Mutating a minibinder against a Salibacter DNA glycosylase

The starting design was a 79-residue helical minibinder set against a putative 3-methyladenine DNA glycosylase from Salibacter. All structures and binding effects here were computed rather than measured, and they may be mistaken.

Target sequence: MNKLKREFYTRNDVVEISRDLLGKVLVTKVNGIITKAKIVETEAYCGRNDRAAHSFQKRTPRTEVMYDTGGKVYTYLCYGIHTLFNIVTNEKDLADAVLVRAVEPIEGIDAVLKRRNQSTLKRMVSDGPGKVSKAMDISLDHYGLDLVDNDIFIEDHGVDINEKEIIESHRVGVDYAGEDALRNWRFRVKGNPFIGKDYVAKI

Starting design: EREKLEELARQLYELMMQFQKKGLLKGEPSEVMKKVHRVLKELIRTSKNAQDFKDKFQETLEEEFGFPDFDVQTYFDSQ

Predicted complex (target, then binder):
């Protein structure tokens, strides 16, 4: 099992990275508890031409990490209660990122279930971005950590998801971005029980 | 169990009112809150238990109000 290296994250194509993350294994080590989950849904955000990206035409203290080198963690609160986990990509100053929207838990299941207050492993455990962070014990304290040097990282377990196994569709909840909301920059592993429901942007 | 469902409904009504004030819900404000009220009344009547109520409200948020990526379970677990 190979931990993904810097070169994976610093590539210049955030869409390709978003696809390539499908089937990779997200690992967290928090308070001595190891949790592993297969990434099954991602979204791409480009800082230069995408009105949906937090980094589009503005740089704020919250988004500062997006301008760091690829491989850095960007976490933020949505609705004031949900931590959303993003992976910074591309070279320094380009501010591309991937949102991890759903995972399939594969190790540390008892901890995942306890964090989610569930008795059995069902899709509702981790089929949305706030649920991912809760299941994996990802918090705002992870902001700015480096996936190549910290107790949060991604491994390649040899699972390759080819293009015909990927559902490409509109991103969720970015209708304010106008025409950019119509890009097919949401990527889901076809047939996986943990992927999120269909969504169609309304602009 | 009915008393629990009524308390969940009261909490969700207040939460949805806060979302409406922030402009997060589609539609005319008074009509949106009337719809929220009708949905919550129906869920009190038709839900088997508190979990069933939360699951059905979750679906309504996504399908009827266009309000994605909010997890009702996490909200109540954080109380």
């Amino acid at each position: 099992m190979n931990k993904l290296k810097r070169e994976f994250y610093t590539r210049n194509d955030v869409v390709e990275i978003s696809r390539d993350l499908l089937g990779k294994v997200l690992v967290t080590k928090v308070n001595g508890i190891i949790t592993k989950a297969k990434i099954v849904e991602t979204e791409a955000y480009c800082g230069r031409n995408d009105r949906a990206a937090h980094s589009f035409q503005k740089r704020t203290p919250r988004t500062e990490v997006m301008y760091d080198t690829g491989g850095k963690v960007y976490t933020y609160l949505c609705y004031g209660i949900h931590t959303l986990f993003n992976i910074v990509t591309n070279e320094k100053d380009l501010a591309d990122a991937v949102l991890v929207r759903a995972v399939e838990p594969i190790e540390g299941i008892d901890a995942v279930l306890k964090r989610r207050n569930q008795s059995t492993l069902k899709r509702m455990v981790s089929d949305g971005p706030g649920k991912v962070s809760k299941a994996m014990d990802i918090s705002l304290d992870h902001y700015g950590l480096d996936l190549v040097d910290n107790d949060i990282f991604i491994e390649d377990h040899g699972v390759d998801i080819n293009e015909k196994e990927i559902i490409e569709s509109h991103r969720v909840g970015v209708d304010y971005a106008g025409e950019d909301a119509l890009r097919n920059w949401r990527f889901r592993v076809k047939g996986n029980p943990f992927i999120g429901k269909d969504y169609v942007a309304k602009i | 169990e009915r008393e629990k469902l009524e308390e969940l409904a009261r909490q969700l009504y207040e939460l949805m009112m806060q979302f409406q004030k922030k402009g997060l819900l589609k539609g005319e404000p008074s009509e949106v809150m009337k719809k929220v009220h009708r949905v919550l009344k129906e869920l009190i009547r038709t839900s088997k238990n508190a979990q069933d109520f939360k699951d059905k409200f979750q679906e309504t948020l996504e399908e009827e109000f266009g309000f994605p990526d909010f997890d009702v379970q996490t909200y109540f677990d954080s109380q």

The binder met the target mainly through the loop between its third and fourth helices. In that loop, F67 and F70 rested on target Y79, with F70 also reaching target I81. P68 lay against target V172 and Y199 and made a backbone hydrogen bond to target Y79. D69 formed a salt bridge with target R101, while D71 formed one with target R116 and made a backbone hydrogen bond to target H82. From helix 3, E62 paired with target K197. From helix 4, T74, Y75 and D77 met target H82, I81 and N117, respectively. Each step mutated the working design, meaning the best so far, and was judged against it.

Step 1. After K26G, F70W and D71I, the binder was predicted to bind far more loosely. The variant could not be placed reliably on the target. Binder K26 had only grazed target K202, but the other two positions were central. Tryptophan may have been too large beside target Y79 and I81, and isoleucine could not replace the charge that D71 had offered target R116. The starting design was kept.

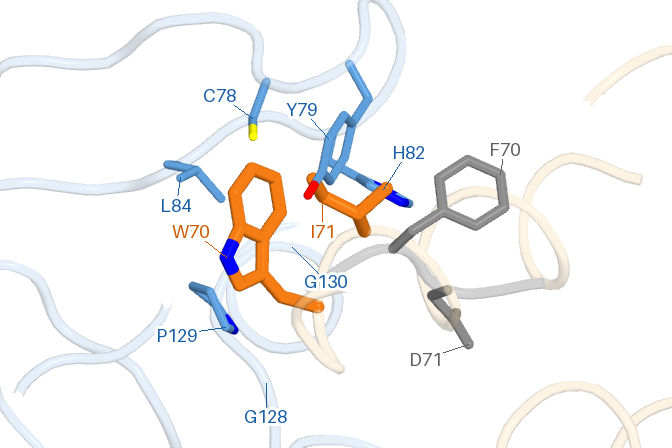
F70W and D71I laid onto the earlier pose near target Y79, H82 and P129, with old side chains gray, new ones orange and target residues blue. Each close-up shows one of several predicted models, with close polar atoms joined by dashes; some don't hold up in repeat predictions, and the text doesn't count them.

Step 2. Introduced together, F19M, Q73E and T74S gave an improved predicted affinity. Binder E73 hydrogen-bonded to and lay against target N117, which Q73 had hardly reached. S74 gave up the threonine's hold on target H82 and R116, and position 19 had no stable contact before or after. The pose shifted, bringing binder D55 onto target M124 and moving binder E62 from target K197 to K131, close to the like charge of target D127. Binder P68 lost its hydrogen bond to target Y79. A carboxylate is a good acceptor for an asparagine amide, but the gain could not be assigned to one mutation. All three entered the working design.

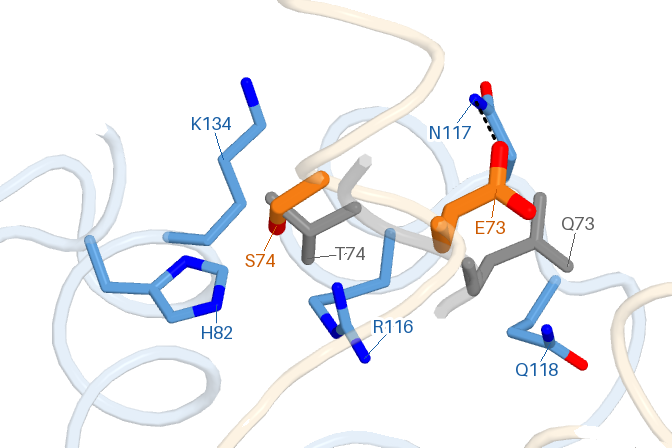
T74S and Q73E with target H82, R116, N117 and K134.

Step 3. Owing to K35N, E62Y and D69G, the modelled complex weakened greatly. No dependable pose remained. Binder K35 had held the target's tail at K202 and I203, while E62 and D69 had paired with target K131 and R101. Removing both acids probably left those positive charges without partners, and glycine may also have loosened the loop. The mutations were dropped.

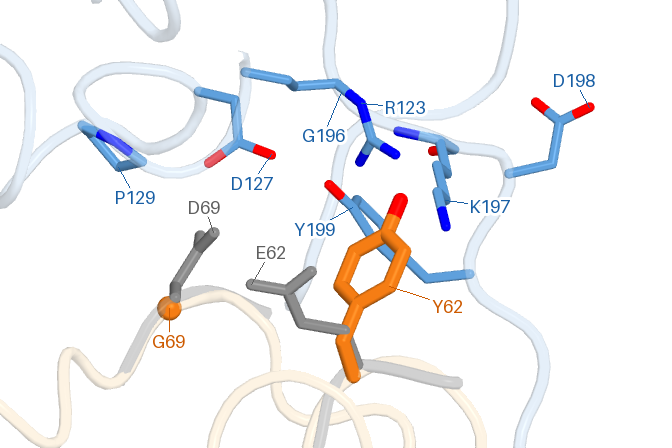
E62Y and D69G laid onto the earlier pose near target D127, P129, K197 and Y199.

Step 4. The predicted affinity conferred by V32A trailed that of the working design by a wide margin. The valine, in binder helix 2, had only brushed target I203, and alanine made no lasting contact. Elsewhere, binder L24 left target Y79 and binder D55 left target M124, although the original bonds from binder E62 and P68 returned. Such distant changes suggested that the valine supported the binder's own shape. V32 was retained.

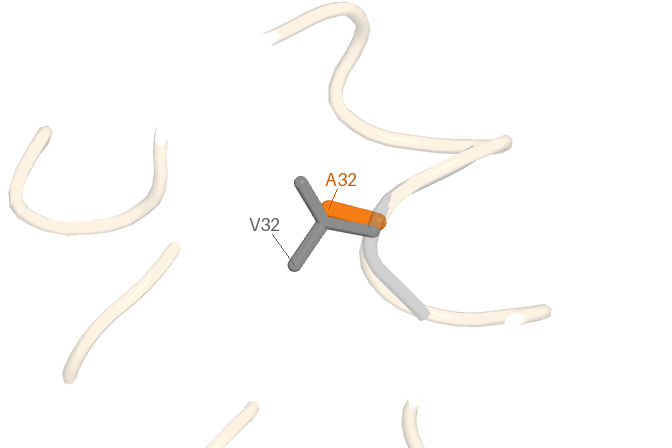
V32A, with the old binder laid onto the new pose and no target residue near enough to draw.

Step 5. Logged D55N, E64Q and D71S. Predicted affinity for the target: much worsened. The variant's position on the target became uncertain. Binder D55 had rested on target M124, and E64 had bonded to target K202 backbone to backbone, both contacts that an amide could in principle preserve. Losing the salt bridge from binder D71 to target R116 was the likelier cause, though it was not isolated. Nothing was carried forward.

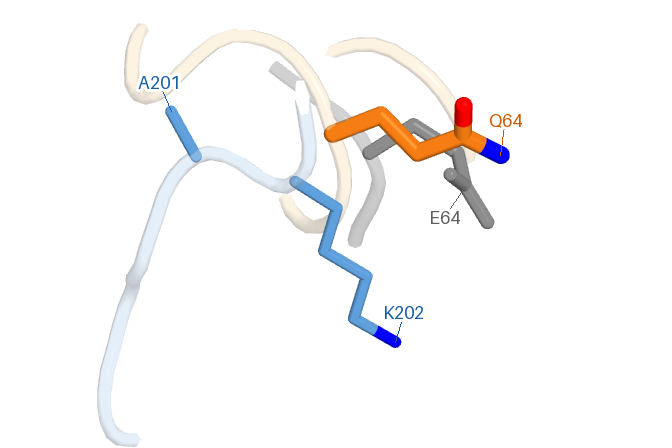
E64Q laid onto the earlier pose beside target A201 and K202.

Step 6. After L15A, the binder was expected to bind more tightly. Neither leucine nor alanine at this helix 1 position touched the target consistently, so the contacts did not explain the gain. The smaller side chain may have let the binder's helices settle differently. L15A joined the working design.

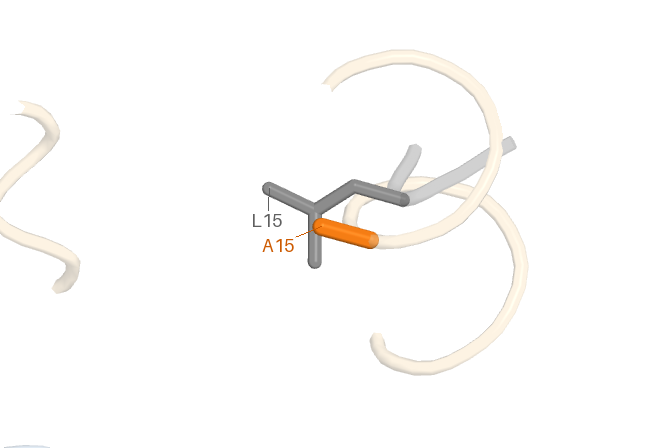
L15A, with no target residue close enough to draw.

Step 7. Introduced alone, M19F left the predicted affinity badly compromised. Binder M19 by now lay against target Y79, and phenylalanine did the same. The losses came elsewhere: binder K26 parted from target D175 and A201, and binder E62 from target Y199. The rigid ring may have nudged the neighboring structure in this particular sequence. The working design kept M19.

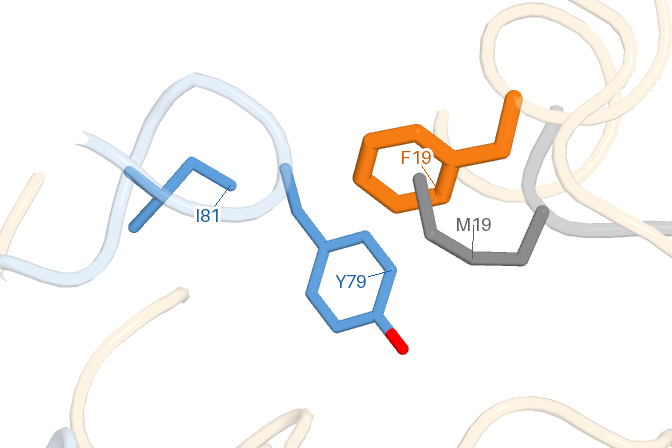
M19F beside target Y79 and I81.

Step 8. Owing to K26Y, K35Y and G66L, the complex was predicted to weaken sharply. It had no trustworthy arrangement. Tyrosine could not reproduce the salt bridge from binder K26 to target D175, and the second tyrosine replaced a lysine that had leaned on target I203. Binder G66 had skimmed target Y199 to A201, where a leucine might crowd the interface or strain the turn. The set was discarded.

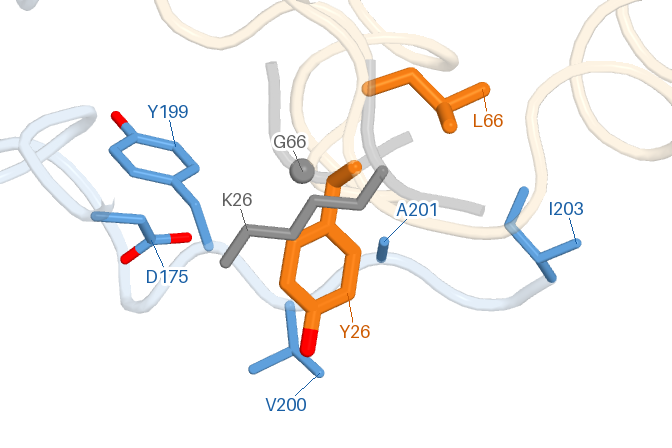
K26Y and G66L laid onto the earlier pose near target D175, Y199, A201 and I203.

Step 9. The computed affinity conferred by F65M, D69P and E73S fell far below that of the working design. No binding mode could be assigned with confidence. Binder F65 had covered target I203, D69 had paired with target R101, and E73 had bonded to target N117. Proline removed the charge at position 69 and restricted the backbone, while serine was probably too short to stand in for E73. None was kept.

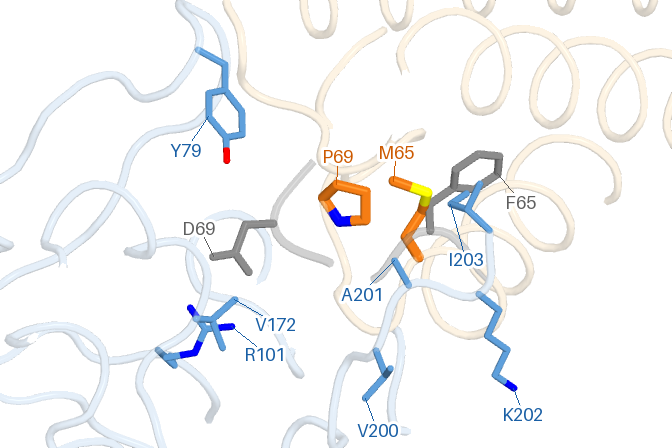
D69P and F65M laid onto the earlier pose near target R101, V172 and I203.

Step 10. Logged E63K, F67R and E73A. Predicted affinity for the target: greatly worsened. The binder took a different pose. Its R67 left the phenylalanine's place on target Y79 and reached further in, pairing with target E43 and hydrogen-bonding to target Y45 and the V172 backbone, close to positive target R101. Binder K63 lost the glutamate's salt bridge to target K197, and A73 lost target N117. The new polar contacts apparently did not repay these losses, and the working design stood.

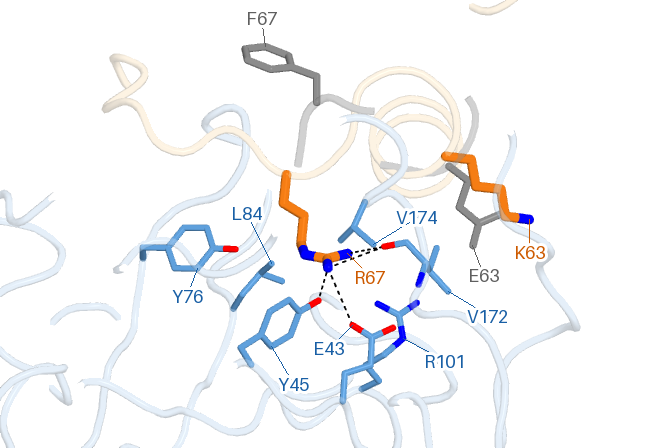
F67R and E63K, with the old binder laid onto the new pose, near target E43, Y45, R101 and V172.

Step 11. After Q51A, F67K and E73Q, the binder was predicted to bind more loosely. The pose again differed. Binder K67 paired with target E43, bonded to target Y45 and lay among target C78, L84 and L99, also near target R101. Binder positions 51 and 73 both lost their hydrogen bonds to target N117. Enclosing a positive charge next to another may have cost more than the salt bridge returned, though the N117 losses could also account for the decline. The variant was set aside.

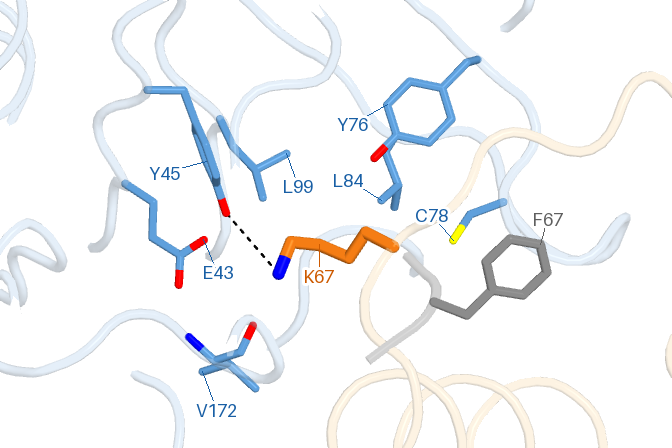
F67K, with the old binder laid onto the new pose, among target E43, Y45, C78, L84 and L99.

Step 12. Introduced into the binder, L24T, E64V and E73M gave a severely reduced predicted affinity. The pose could not be established. Threonine offered less nonpolar surface than binder L24 had presented to target Y79, and methionine was a poor substitute for the hydrogen bond from E73 to target N117. Valine, which suits helices poorly, may have disturbed the backbone bond from binder position 64 to target K202. All three were dropped.

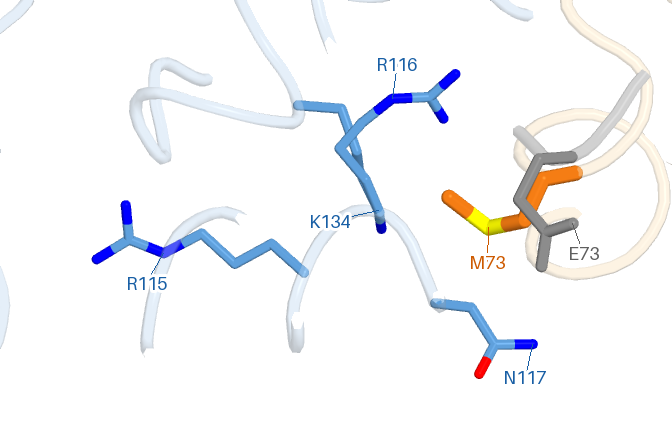
E73M near target R116, N117 and K134.

Step 13. Owing to K26E, P68L and F70L, the modelled complex became much weaker. Its geometry was too uncertain to show new contacts. K26E put a negative charge where the binder had paired with acidic target D175. Binder P68 had rested on target V172 and Y199, and F70 on target I81. Both leucines kept those positions nonpolar but changed their shape, and the effects could not be separated. The working design was unchanged.

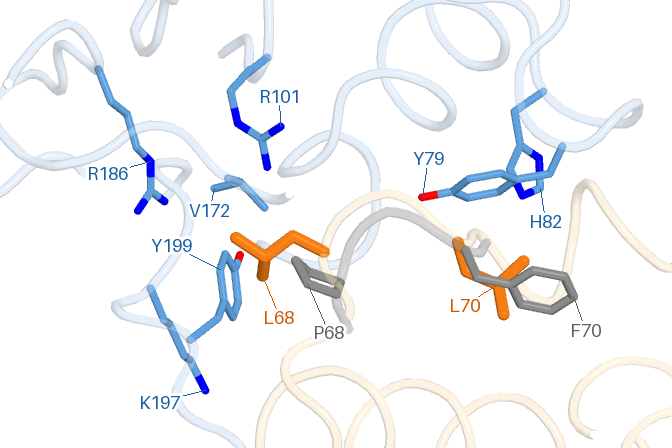
P68L and F70L laid onto the earlier pose near target Y79, H82, V172 and Y199.

Step 14. The affinity expected from M19F, F65W and P68R lay far below that of the working design. No reliable placement emerged. M19F had already fared badly alone, and tryptophan added bulk where binder F65 had met target I203. Arginine brought a positive charge to the patch at target V172 and Y199, bordered by target R101, R186 and K197, which probably repelled it. The set was not kept.

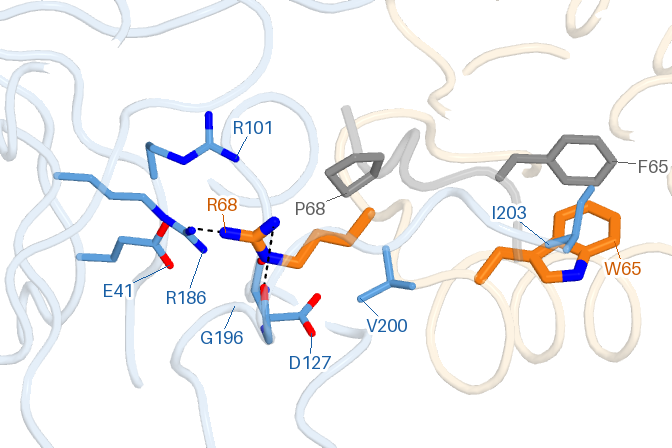
P68R and F65W near target R101, R186, K197 and I203.

Step 15. Logged L24I, F67W and F70L. Predicted affinity for the target: much worsened. Binder I24 stayed on target Y79, but W67 lost that contact, and L70 moved from target I81 to Y79. Binder D69 gained a backbone hydrogen bond to target H82, while binder M19, K26 and E62 lost contact with target Y79, A201 and Y199, respectively. The nonpolar cluster around target Y79 seemed sensitive to shape as well as hydrophobicity. The mutations were discarded.

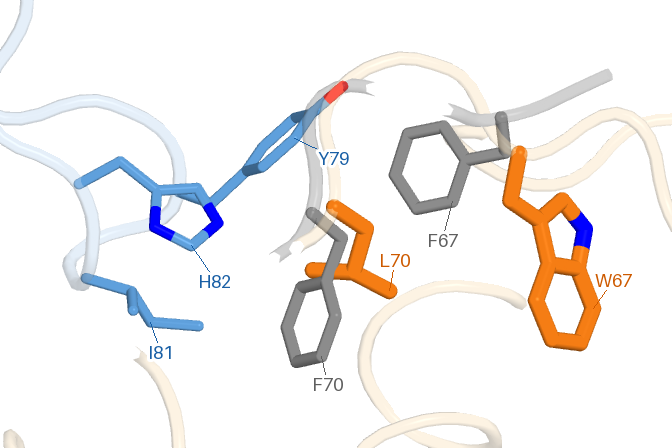
F70L and F67W beside target Y79, I81 and H82.

Step 16. After M19F, P68L and S74T, the binder was predicted to bind more tightly. Binder L68 kept target V172 and Y199 and also reached target K197. The restored T74 sat against target H82 and K134, which serine had scarcely touched, and F19 stayed on target Y79. Binder D55 and E59 gained salt bridges to target K122 and K197, and binder E62 settled against that same K197. The contacts lost in step 7 were lost again, so their loss was tolerable here. Leucine's reach and threonine's extra methyl may have filled the interface better, but neither was tested alone. All three were carried forward.

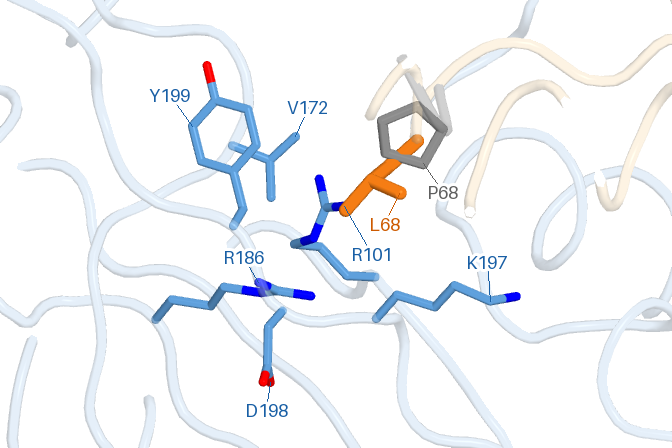
P68L among target R101, V172, K197 and Y199.

Step 17. Introduced into the binder, L24S, Q58M and F70V left the predicted affinity heavily compromised. The variant found no dependable position. Serine removed the nonpolar contact between binder L24 and target Y79, while methionine replaced a glutamine that had lain on target M124. Binder F70 had by then only brushed target I81 and H82, so any cost of shrinking it may have come from within the binder. The set was dropped.

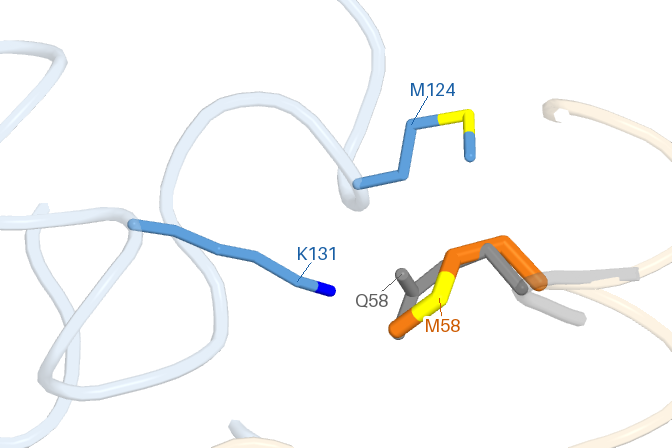
Q58M laid onto the earlier pose beside target M124 and K131.

The design from step 16 was the best overall, with a confidently modelled interface and predicted binding far better than at the start. Positions 19 and 74 had returned to their original residues, leaving L15A, P68L and Q73E as the net mutations.

Final design: EREKLEELARQLYEAMMQFQKKGLLKGEPSEVMKKVHRVLKELIRTSKNAQDFKDKFQETLEEEFGFLDFDVETYFDSQ

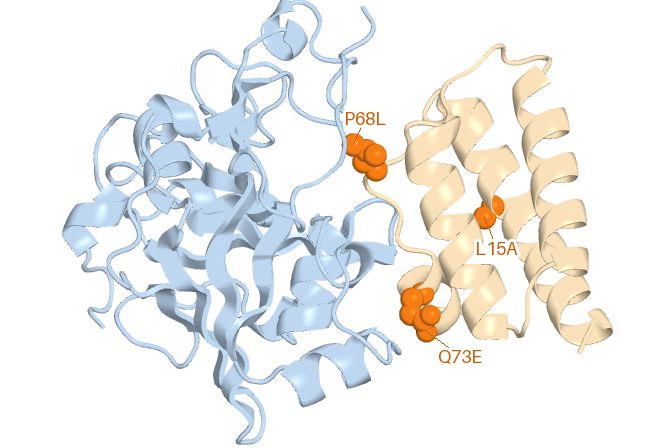
The final complex, with the target pale blue, the binder pale orange and the side chains that differ from the start as orange spheres.

For this target, the predictions favored a nonpolar center bordered by acids. Binder F19, L24 and F67 gathered around target Y79, Y75 covered target I81, and L68 filled the patch at target V172, K197 and Y199. F19 and L68 depended on context, since each also appeared in variants that fared poorly. Around that center, the favored acids were binder D69 for target R101, D71 for R116, D55 for K122, E59 and E62 for K197, E62 also for K131, and D77 for K134. Hydrogen-bonding side chains at binder Q51 and E73 suited target N117, and the small, branched T74 suited target H82. Away from the main contacts, the predictions preferred alanine at binder position 15 and valine at 32.

The predictions argued against positive charge at binder positions 67 and 68, tryptophan at 65, 67 or 70, smaller side chains at 24 or 70, and removing the acids at 69, 71 or 73. Those changes were only ever made alongside others, so each counted as a caution whose individual cost remained unknown.